# Nanobody mutants against a DUF4625 domain-containing protein

The target is a DUF4625 domain-containing protein from Saprospirales.

Target sequence: MKMLKYSSLLMLALSVMVFTGCDEEDDHDHDHDHNEITINILEPGADEVVADASDVHIHIEVEATDTNHDIDIVLHPDGDVDTKIIDQHMHDHDQKVVFEQDIDLSGYPAGTKFHLEVEACSDHDCEEKVFADVEFSIQ

Starting nanobody sequence: EVQLVESGGGLVQPGGSLTLSCAASGFLFRSFVMAWYRQAPGKKRELVAFITEIGIISYMKSVKGRFTISRDNAKNSVYLQMNSLRAEDTAVYYCAAFRENGPNAYWGQGTLVTVSS

The two are predicted to dock like this:
Amino acid sequence: MKMLKYSSLLMLALSVMVFTGCDEEDDHDHDHDHNEITINILEPGADEVVADASDVHIHIEVEATDTNHDIDIVLHPDGDVDTKIIDQHMHDHDQKVVFEQDIDLSGYPAGTKFHLEVEACSDHDCEEKVFADVEFSIQ
Amino acid sequence: EVQLVESGGGLVQPGGSLTLSCAASGFLFRSFVMAWYRQAPGKKRELVAFITEIGIISYMKSVKGRFTISRDNAKNSVYLQMNSLRAEDTAVYYCAAFRENGPNAYWGQGTLVTVSS
């Protein structure tokens, strides 16, 4: 689902969750206790031009109202999904999971664009996922 | 058989330095991302630094400027030079190797670093 790149991340995540709970009546809400995952890509910012390519700050926070599960973080050059500069898989049950790394991208030409993608499972079997991404470039 | 063998851990005073080494065998070392993780008692394992097969380097924020990761593909080895050590750097340090496109990871047994006053 790519609606995140056309609208606010916050609004898209909330609207998806509202419509999934209607298939049973009564007290089945306990079986569908809502685990809301919010992915915050704090650095780099969307469409940021990073001034110091040798010191690119990555700061991601993934918050769950219940618990986190699997989280995948990928950084690749735009248009080159096979070159995964970051390819981190985290399995973490905390309500707040933080990923902070500084990375040297100065080996790429000035103006190179990168895609940072984060995917988080809402449940054990990863039947529901939350996704966020930003694009940024280096100077 | 895949092996990652860490060495160089020990007891050091605050402000001191240590060099960790990790010798690898049993896989095509030059094709893997090499990383150092650490885990302090009662804490989660955290990624300290990595160096990719093409030489891209990353550090966790609290060690940047103090730690230097390097690799020697001819010796199938990765190193972590740790300078200006602090008490919060006390942990078991693990060498890890990752495929560029996969969840498969190889892990060493760890080497203990203790920074004590």
């Amino acid at each position: 689902m790519k609606m995140l790149k056309y609208s606010s991340l916050l609004m898209l995540a909330l609207s998806v969750m509202v419509f999934t709970g209607c298939d049973e009546e009564d007290d089945h809400d306990h079986d569908h206790d809502h685990n809301e995952i919010t992915i915050n890509i704090l650095e780099p910012g969307a469409d940021e031009v990073v001034a110091d390519a040798s010191d690119v700050h990555i700061h991601i926070e993934v918050e769950a109202t219940d618990t986190n599960h699997d989280i995948d973080i990928v950084l690749h050059p735009d248009g080159d999904v096979d070159t995964k500069i970051i390819d981190q898989h985290m399995h973490d049950h905390d309500q707040k999971v933080v990923f902070e790394q500084d990375i040297d991208l100065s080996g790429y030409p000035a103006g190179t664009k990168f895609h940072l993608e984060v995917e988080a499972c809402s449940d054990h079997d990863c039947e529901e996922k939350v996704f966020a991404d930003v694009e940024f470039s280096i100077q | 058989e895949v092996q990652l063998v860490e060495s160089g851990g020990g007891l050091v005073q605050p402000g001191g330095s240590l060099t960790l080494s990790c010798a690898a065998s049993g896989f095509l070392f030059r094709s893997f991302v090499m990383a150092w993780y650490r885990q302090a008692p009662g804490k989660k394992r955290e990624l300290v630094a990595f160096i990719t097969e093409i030489g891209i380097i990353s550090y966790m924020k609290s060690v940047k400027g103090r730690f230097t990761i390097s690799r020697d593909n001819a010796k199938n080895s990765v190193y972590l030079q740790m300078n200006s050590l602090r008490a919060e750097d006390t942990a078991v340090y693990y060498c890890a190797a990752f495929r560029e496109n996969g969840p498969n990871a190889y892990w060493g047994q760890g080497t203990l670093v203790t920074v004590s006053s």

All structures and binding changes here come from computational prediction and have not been measured.

## The CDR2 strand

The first mutant is Ile56Arg in the binder's CDR2 (numbering is sequential along each chain). In the starting design, which serves as the reference, Ile56 rests against target Ile85, Ile103 and Tyr108. The predicted binding call for Ile56Arg is a large loss. The mutant cannot be placed on the target with confidence, probably because a long, charged side chain suits this hydrophobic patch poorly.

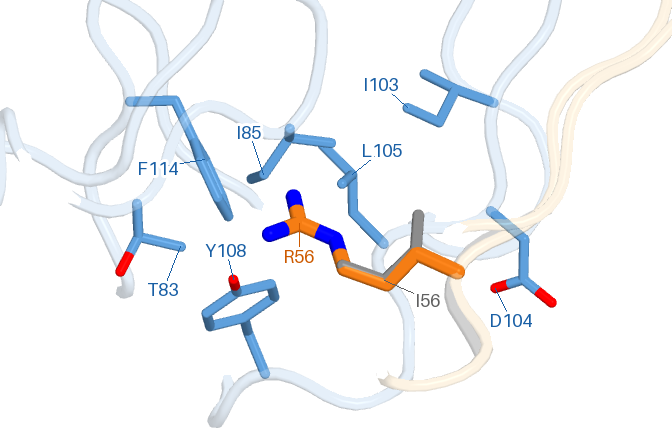
Ile56Arg overlaid on the reference pose, with the old side chain gray, the new one orange and target residues, including Ile85, Ile103 and Tyr108, blue. In every panel, a dashed line is a polar contact in that particular model; only those that persist from model to model count as bonds in the text.

Ile57Ala changes a binder residue whose backbone hydrogen-bonds to the backbone of target Asp104. For this mutation, predicted binding is much lower, and no reliable pose emerges. Alanine could make the same bond, so the cause may be indirect: β-branched isoleucine favors the extended shape that strand pairing needs.

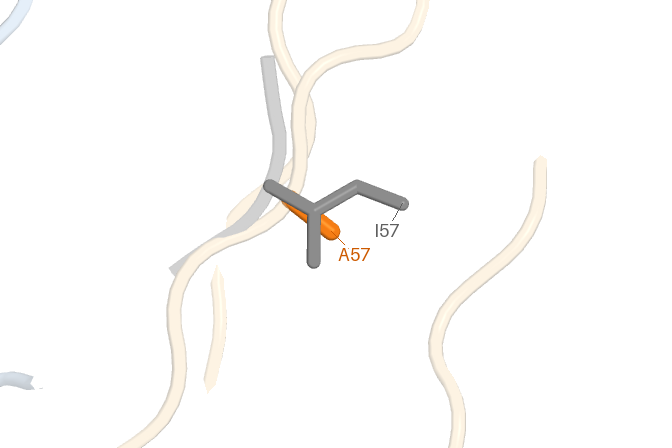
Ile57Ala overlaid on the reference pose, with no target residue near enough to draw.

Ile56Tyr puts an aromatic ring in place of the side chain that meets target Ile85, Ile103 and Tyr108. This mutant is modelled as a far worse binder than the reference. Its placement is uncertain, and the likely reading is that the patch prefers a compact aliphatic group to a larger one with a polar tip.

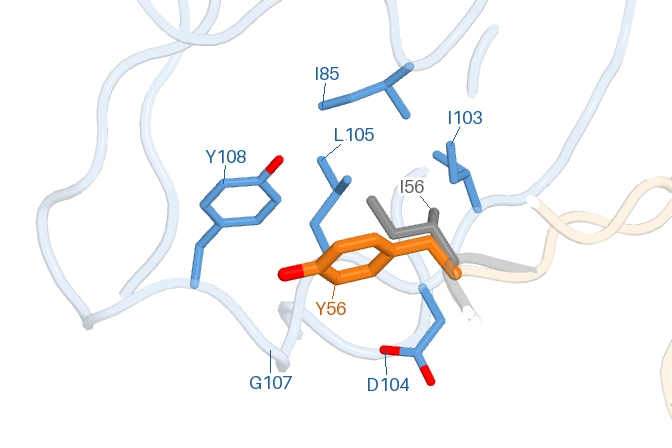
Ile56Tyr overlaid on the reference pose, beside target Ile85, Ile103 and Tyr108.

## The CDR3 loop

Glu100Asn removes the charge from a binder residue that only grazes target Lys84 and Asp87. Following this mutation, computed binding is sharply reduced, with no dependable pose. Attraction to Lys84 may contribute, but such light contacts do not explain so large an effect.

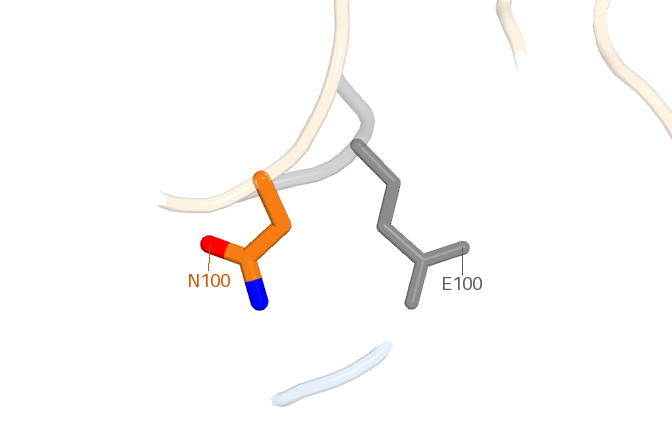
Glu100Asn overlaid on the reference pose, with no target residue in drawing range.

Pro103Glu replaces a binder proline that has no stable contact with the target. Compared with the reference, the mutant shows a gain in predicted affinity, and it becomes the new reference. Glu103 has no consistent partner in this model either. Elsewhere, binder Leu47 gains contact with target Gln88, and binder Lys64 stops packing against target Asp55. Removing proline's backbone constraint may let the loop settle more favorably.

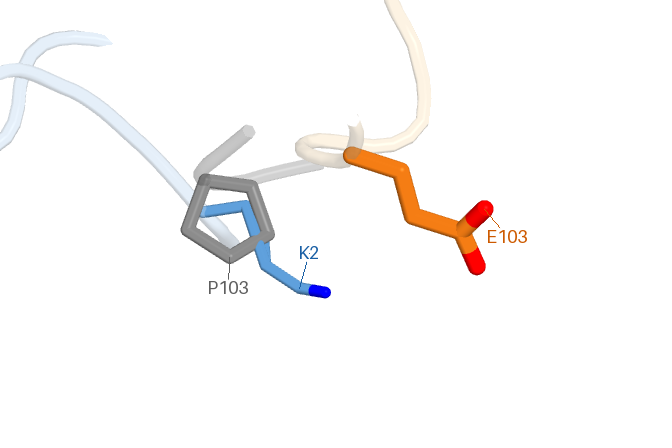
Pro103Glu, with the previous binder overlaid on the new pose and target Lys2 drawn.

Ala105Lys adds a long, positive side chain at a binder position with no lasting target contact. The computed call is a loss of binding, so Ala105 stays. The model gives no trustworthy pose, which leaves no contacts to explain the result.

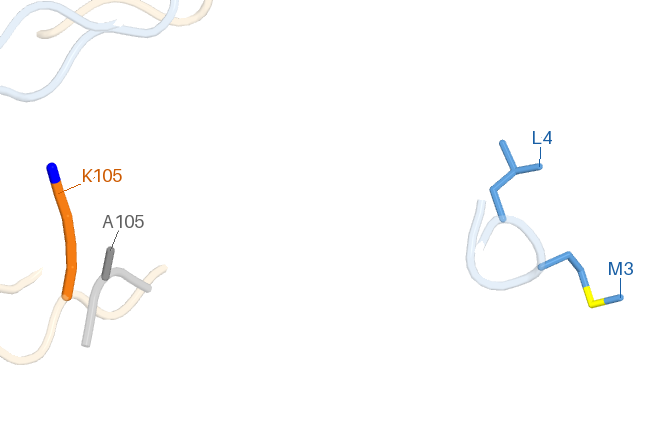
Ala105Lys with target Met3 and Leu4.

## The CDR2 face around Ser58 and Phe50

Ser58Asp alters a binder serine that hydrogen-bonds to target Gln101 and the backbone of Asp102, and lies against Ile103. For Ser58Asp, expected binding is far lower. The bound arrangement is unresolved, but a carboxylate cannot donate a hydrogen bond as the hydroxyl can, and it may be repelled by target Asp102 and Asp104.

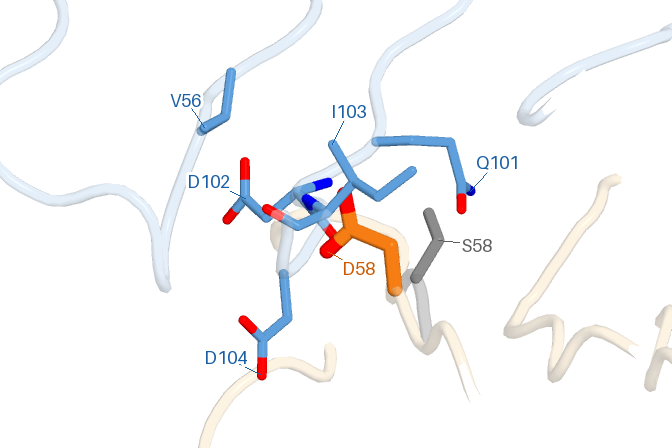
Ser58Asp overlaid on the reference pose, near target Gln101, Asp102, Ile103 and Asp104.

Ser58Lys places a positive charge at the same site, where serine meets target Gln101, Asp102 and Ile103. The mutant is predicted to be a much worse binder than the reference, and it has no well-defined pose. With both charges disfavored, size and hydrogen-bond geometry probably matter more here than complementing the acidic strand.

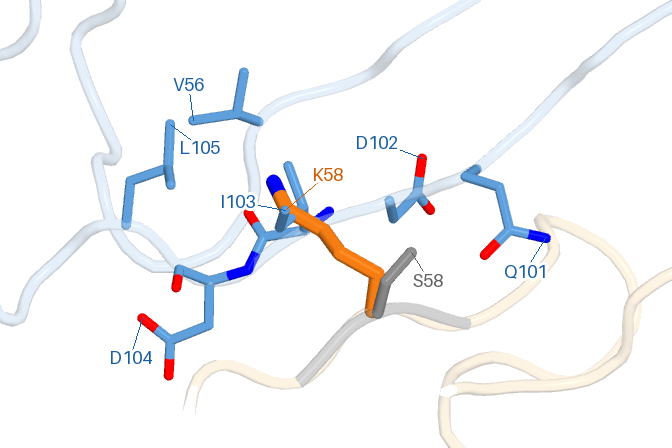
Ser58Lys overlaid on the reference pose, near target Val56 and Gln101 through Leu105.

Ser58Thr adds a methyl group beside the hydroxyl that bonds to target Gln101 and Asp102. Following this mutation, modelled binding is greatly reduced, again without a reliable pose. A hydroxyl alone appears insufficient: the methyl may crowd target Ile103 or turn the hydroxyl away from its partners.

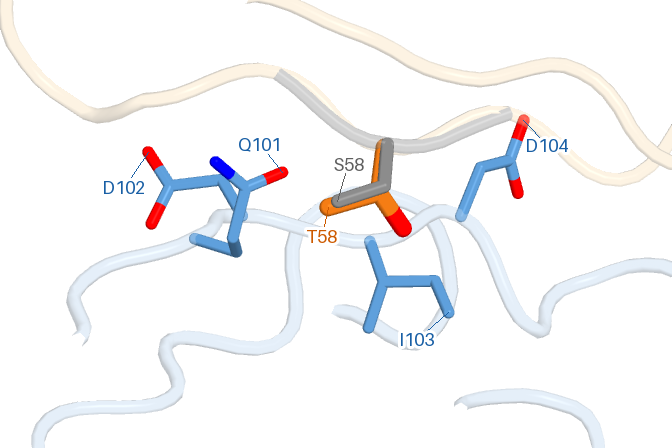
Ser58Thr overlaid on the reference pose, near target Gln101 through Asp104.

Phe50Gln swaps a binder ring that lies against target Ile86 and Ile103 for a polar amide. Compared with the reference, predicted affinity is about unchanged, and Phe50 is retained. Gln50 hydrogen-bonds to target Gln88 and the backbone of Ile85. Binder Thr52 also gains contact with Ile85, while binder Ser58 loses its bond to the target Asp102 backbone. The new interactions plausibly offset the lost ones.

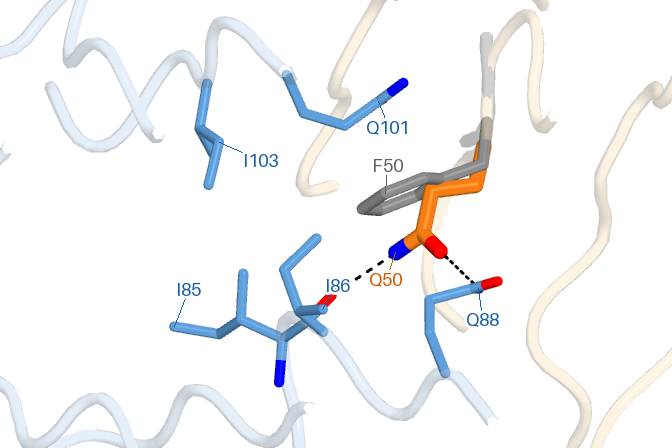
Phe50Gln with target Ile85, Ile86, Gln88 and Ile103.

## CDR3 near target Asp87

Phe98Gln replaces a binder aromatic that has no persistent target contact. The predicted binding call is a gain, and the mutation joins Pro103Glu in the reference. Gln98 hydrogen-bonds to the backbone of target Asp87, while binder Leu47 loses contact with target Phe99. The amide may help by engaging a backbone group that phenylalanine cannot.

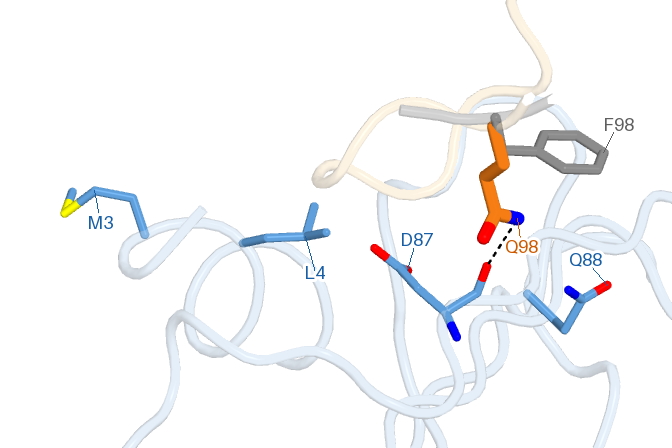
Phe98Gln with target Met3, Leu4, Asp87 and Gln88.

Asn101Ser shortens a binder residue that just brushes target Asp87. For this mutation, computed binding is about steady, and the reference keeps Asn101. Ser101 touches Asp87 just as lightly, and binder Leu47 regains contact with target Phe99. Either small polar residue seems adequate at this peripheral site.

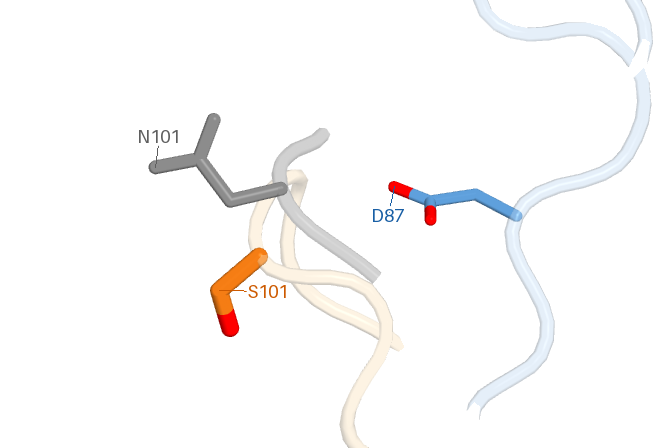
Asn101Ser with target Asp87.

## CDR2 along the target strand

Ile57Phe enlarges the binder residue that pairs with the backbone of target Asp104. The mutant is expected to be a worse binder than the reference and is set aside. Phe57 keeps the backbone bond and adds packing against Asp104, so the contacts do not explain the loss. As with alanine, the missing β-branch may matter.

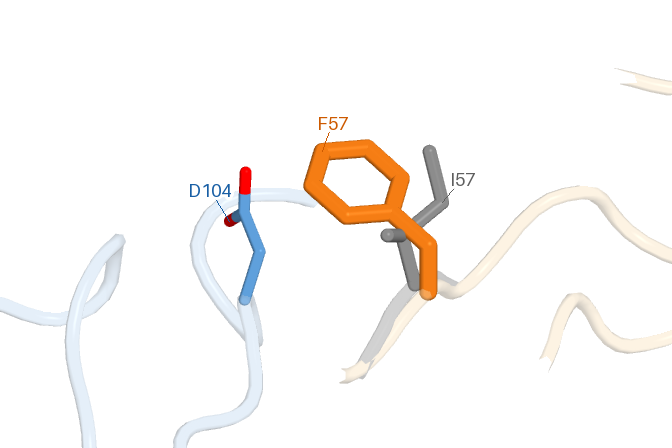
Ile57Phe with target Asp104.

Ser58Phe puts a ring where the binder's serine bonds to target Gln101 and Asp102 and touches Ile103. Following this mutation, predicted binding is strongly reduced, and no credible pose is found. Phenylalanine lacks the hydroxyl and is probably too large for the space between the chains.

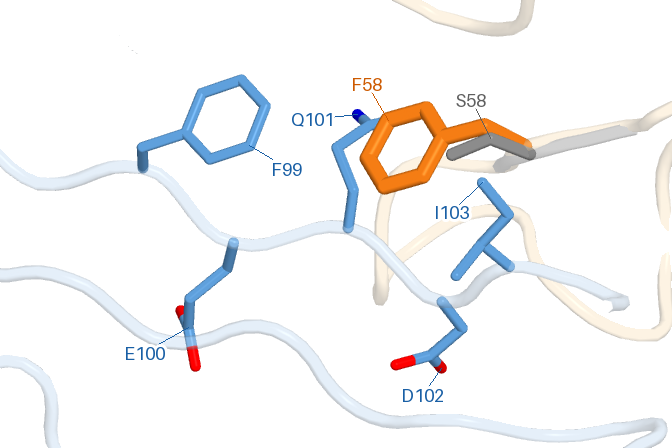
Ser58Phe overlaid on the reference pose, near target Phe99 through Ile103.

## CDR3 at position 99

Arg99Gly removes a binder side chain that makes no sustained contact with the target. Compared with the reference, the mutant shows a large gain in predicted affinity, and it becomes the reference. Gly99 has no stable contact either, and binder Gln98 loses its bond to target Asp87, so these contacts do not account for the gain. Glycine may allow a loop conformation that arginine hinders.

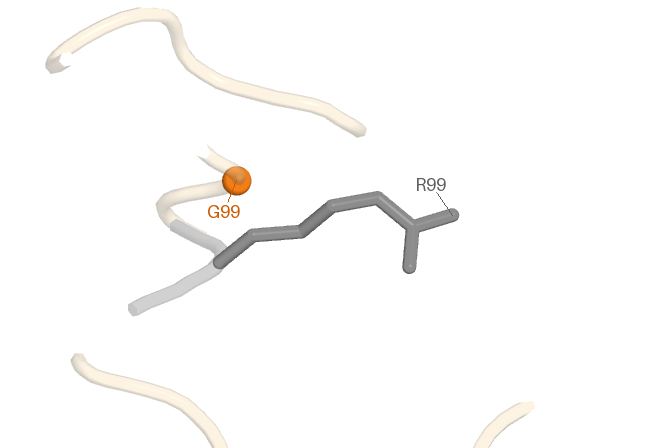
Arg99Gly, with no target residue close enough to show.

## Across the CDR2 surface

Phe50Ile substitutes a branched aliphatic group for the binder ring, which now sits against target Ile85 and Ile86. The modelled binding call is a loss, so Phe50 stays. Ile50 only skims target Gln88, and binder Ser58 loses its bond to the target Asp102 backbone. Isoleucine seems to offer neither phenylalanine's reach nor glutamine's compensating hydrogen bonds.

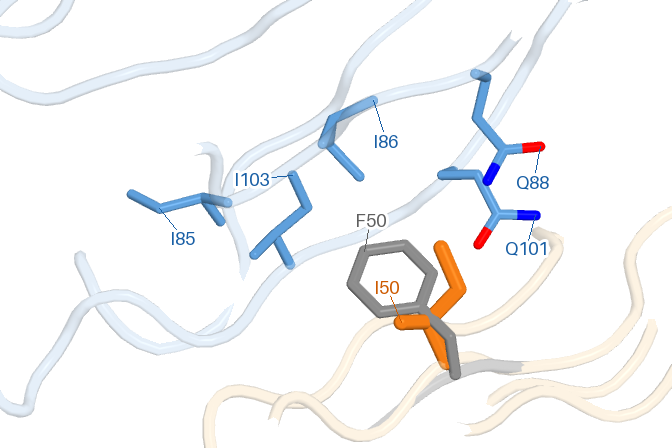
Phe50Ile with target Ile85, Ile86 and Gln88.

Ile56Arg is made again on the current reference, where Ile56 still contacts target Ile85, Ile103 and Tyr108. For this mutant, predicted binding is far lower, and the pose is uncertain. The CDR3 mutations apparently do not relieve the dependence on this hydrophobic contact.

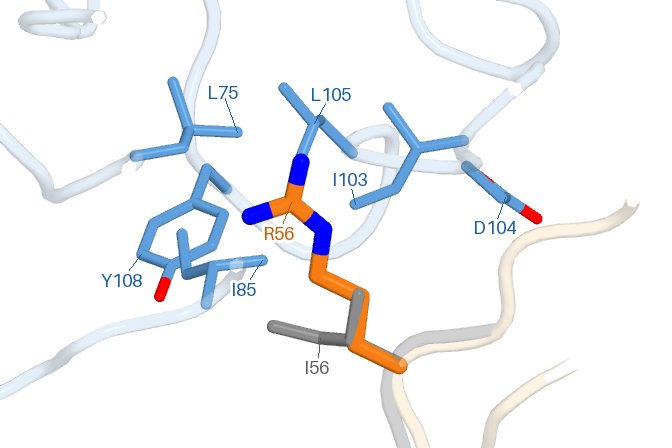
Ile56Arg overlaid on the reference pose, near target Leu75, Ile85, Ile103 and Tyr108.

Tyr59Asn shrinks a binder residue whose backbone pairs with that of target Asp102. The mutant is computed to be about as good a binder as the reference, which keeps Tyr59. Asn59 makes the same backbone bond, suggesting that the ring contributes little to the interface.

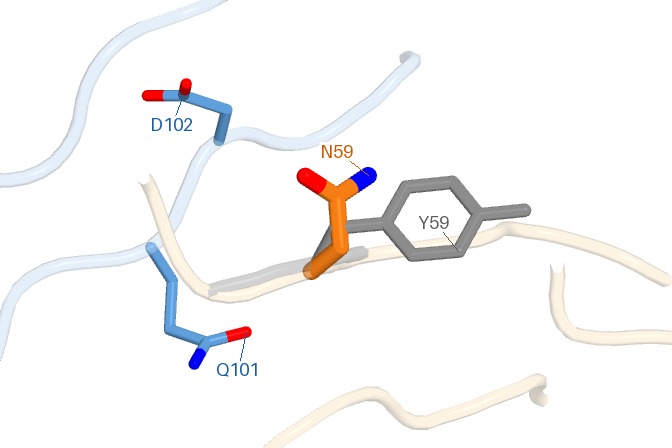
Tyr59Asn with target Gln101 and Asp102.

## The whole interface

The best design of the series carries Phe98Gln, Arg99Gly and Pro103Glu. It is predicted to bind far better than the starting design, and its interface is modelled with confidence.

Final nanobody sequence: EVQLVESGGGLVQPGGSLTLSCAASGFLFRSFVMAWYRQAPGKKRELVAFITEIGIISYMKSVKGRFTISRDNAKNSVYLQMNSLRAEDTAVYYCAAQGENGENAYWGQGTLVTVSS

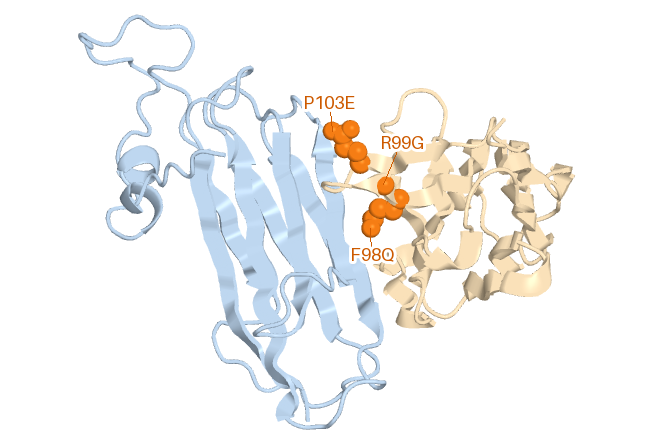
The final complex, with the target pale blue, the binder pale orange and the side chains that differ from the start as orange spheres.

The predictions favor a binder whose CDR2 pairs with the target strand, through backbone bonds from Ile57 to target Asp104 and from Tyr59 to target Asp102. The framework extends this surface: binder Tyr37 bonds to target Gln88, binder Leu47 lies against target Phe99 and Gln101, binder Lys44 forms salt bridges with target Asp92 and Asp94, and binder Lys64 forms one with target Asp55. These framework positions are not varied, so their importance is untested.

In the binder's CDR3, the predictions favor Gln98, Gly99 and Glu103, possibly through loop shape more than direct contact. In the final model, the backbone of binder Gly102 hydrogen-bonds to target Asp87 and His89, and binder Glu103 rests against His89. Binder Glu100 and Ala105 are preferred to asparagine and lysine respectively, although they make little or no contact.

Among the binder's CDR2 side chains, the predictions favor a compact hydrophobic isoleucine at 56, a β-branched isoleucine at 57 and a small, hydrogen-bonding serine at 58. Position 50 accepts phenylalanine for packing or glutamine for hydrogen bonding, and position 59 accepts tyrosine or asparagine. They disfavor isoleucine at 50, arginine or tyrosine at 56, alanine or phenylalanine at 57, and added charge or bulk at 58, even a single methyl group.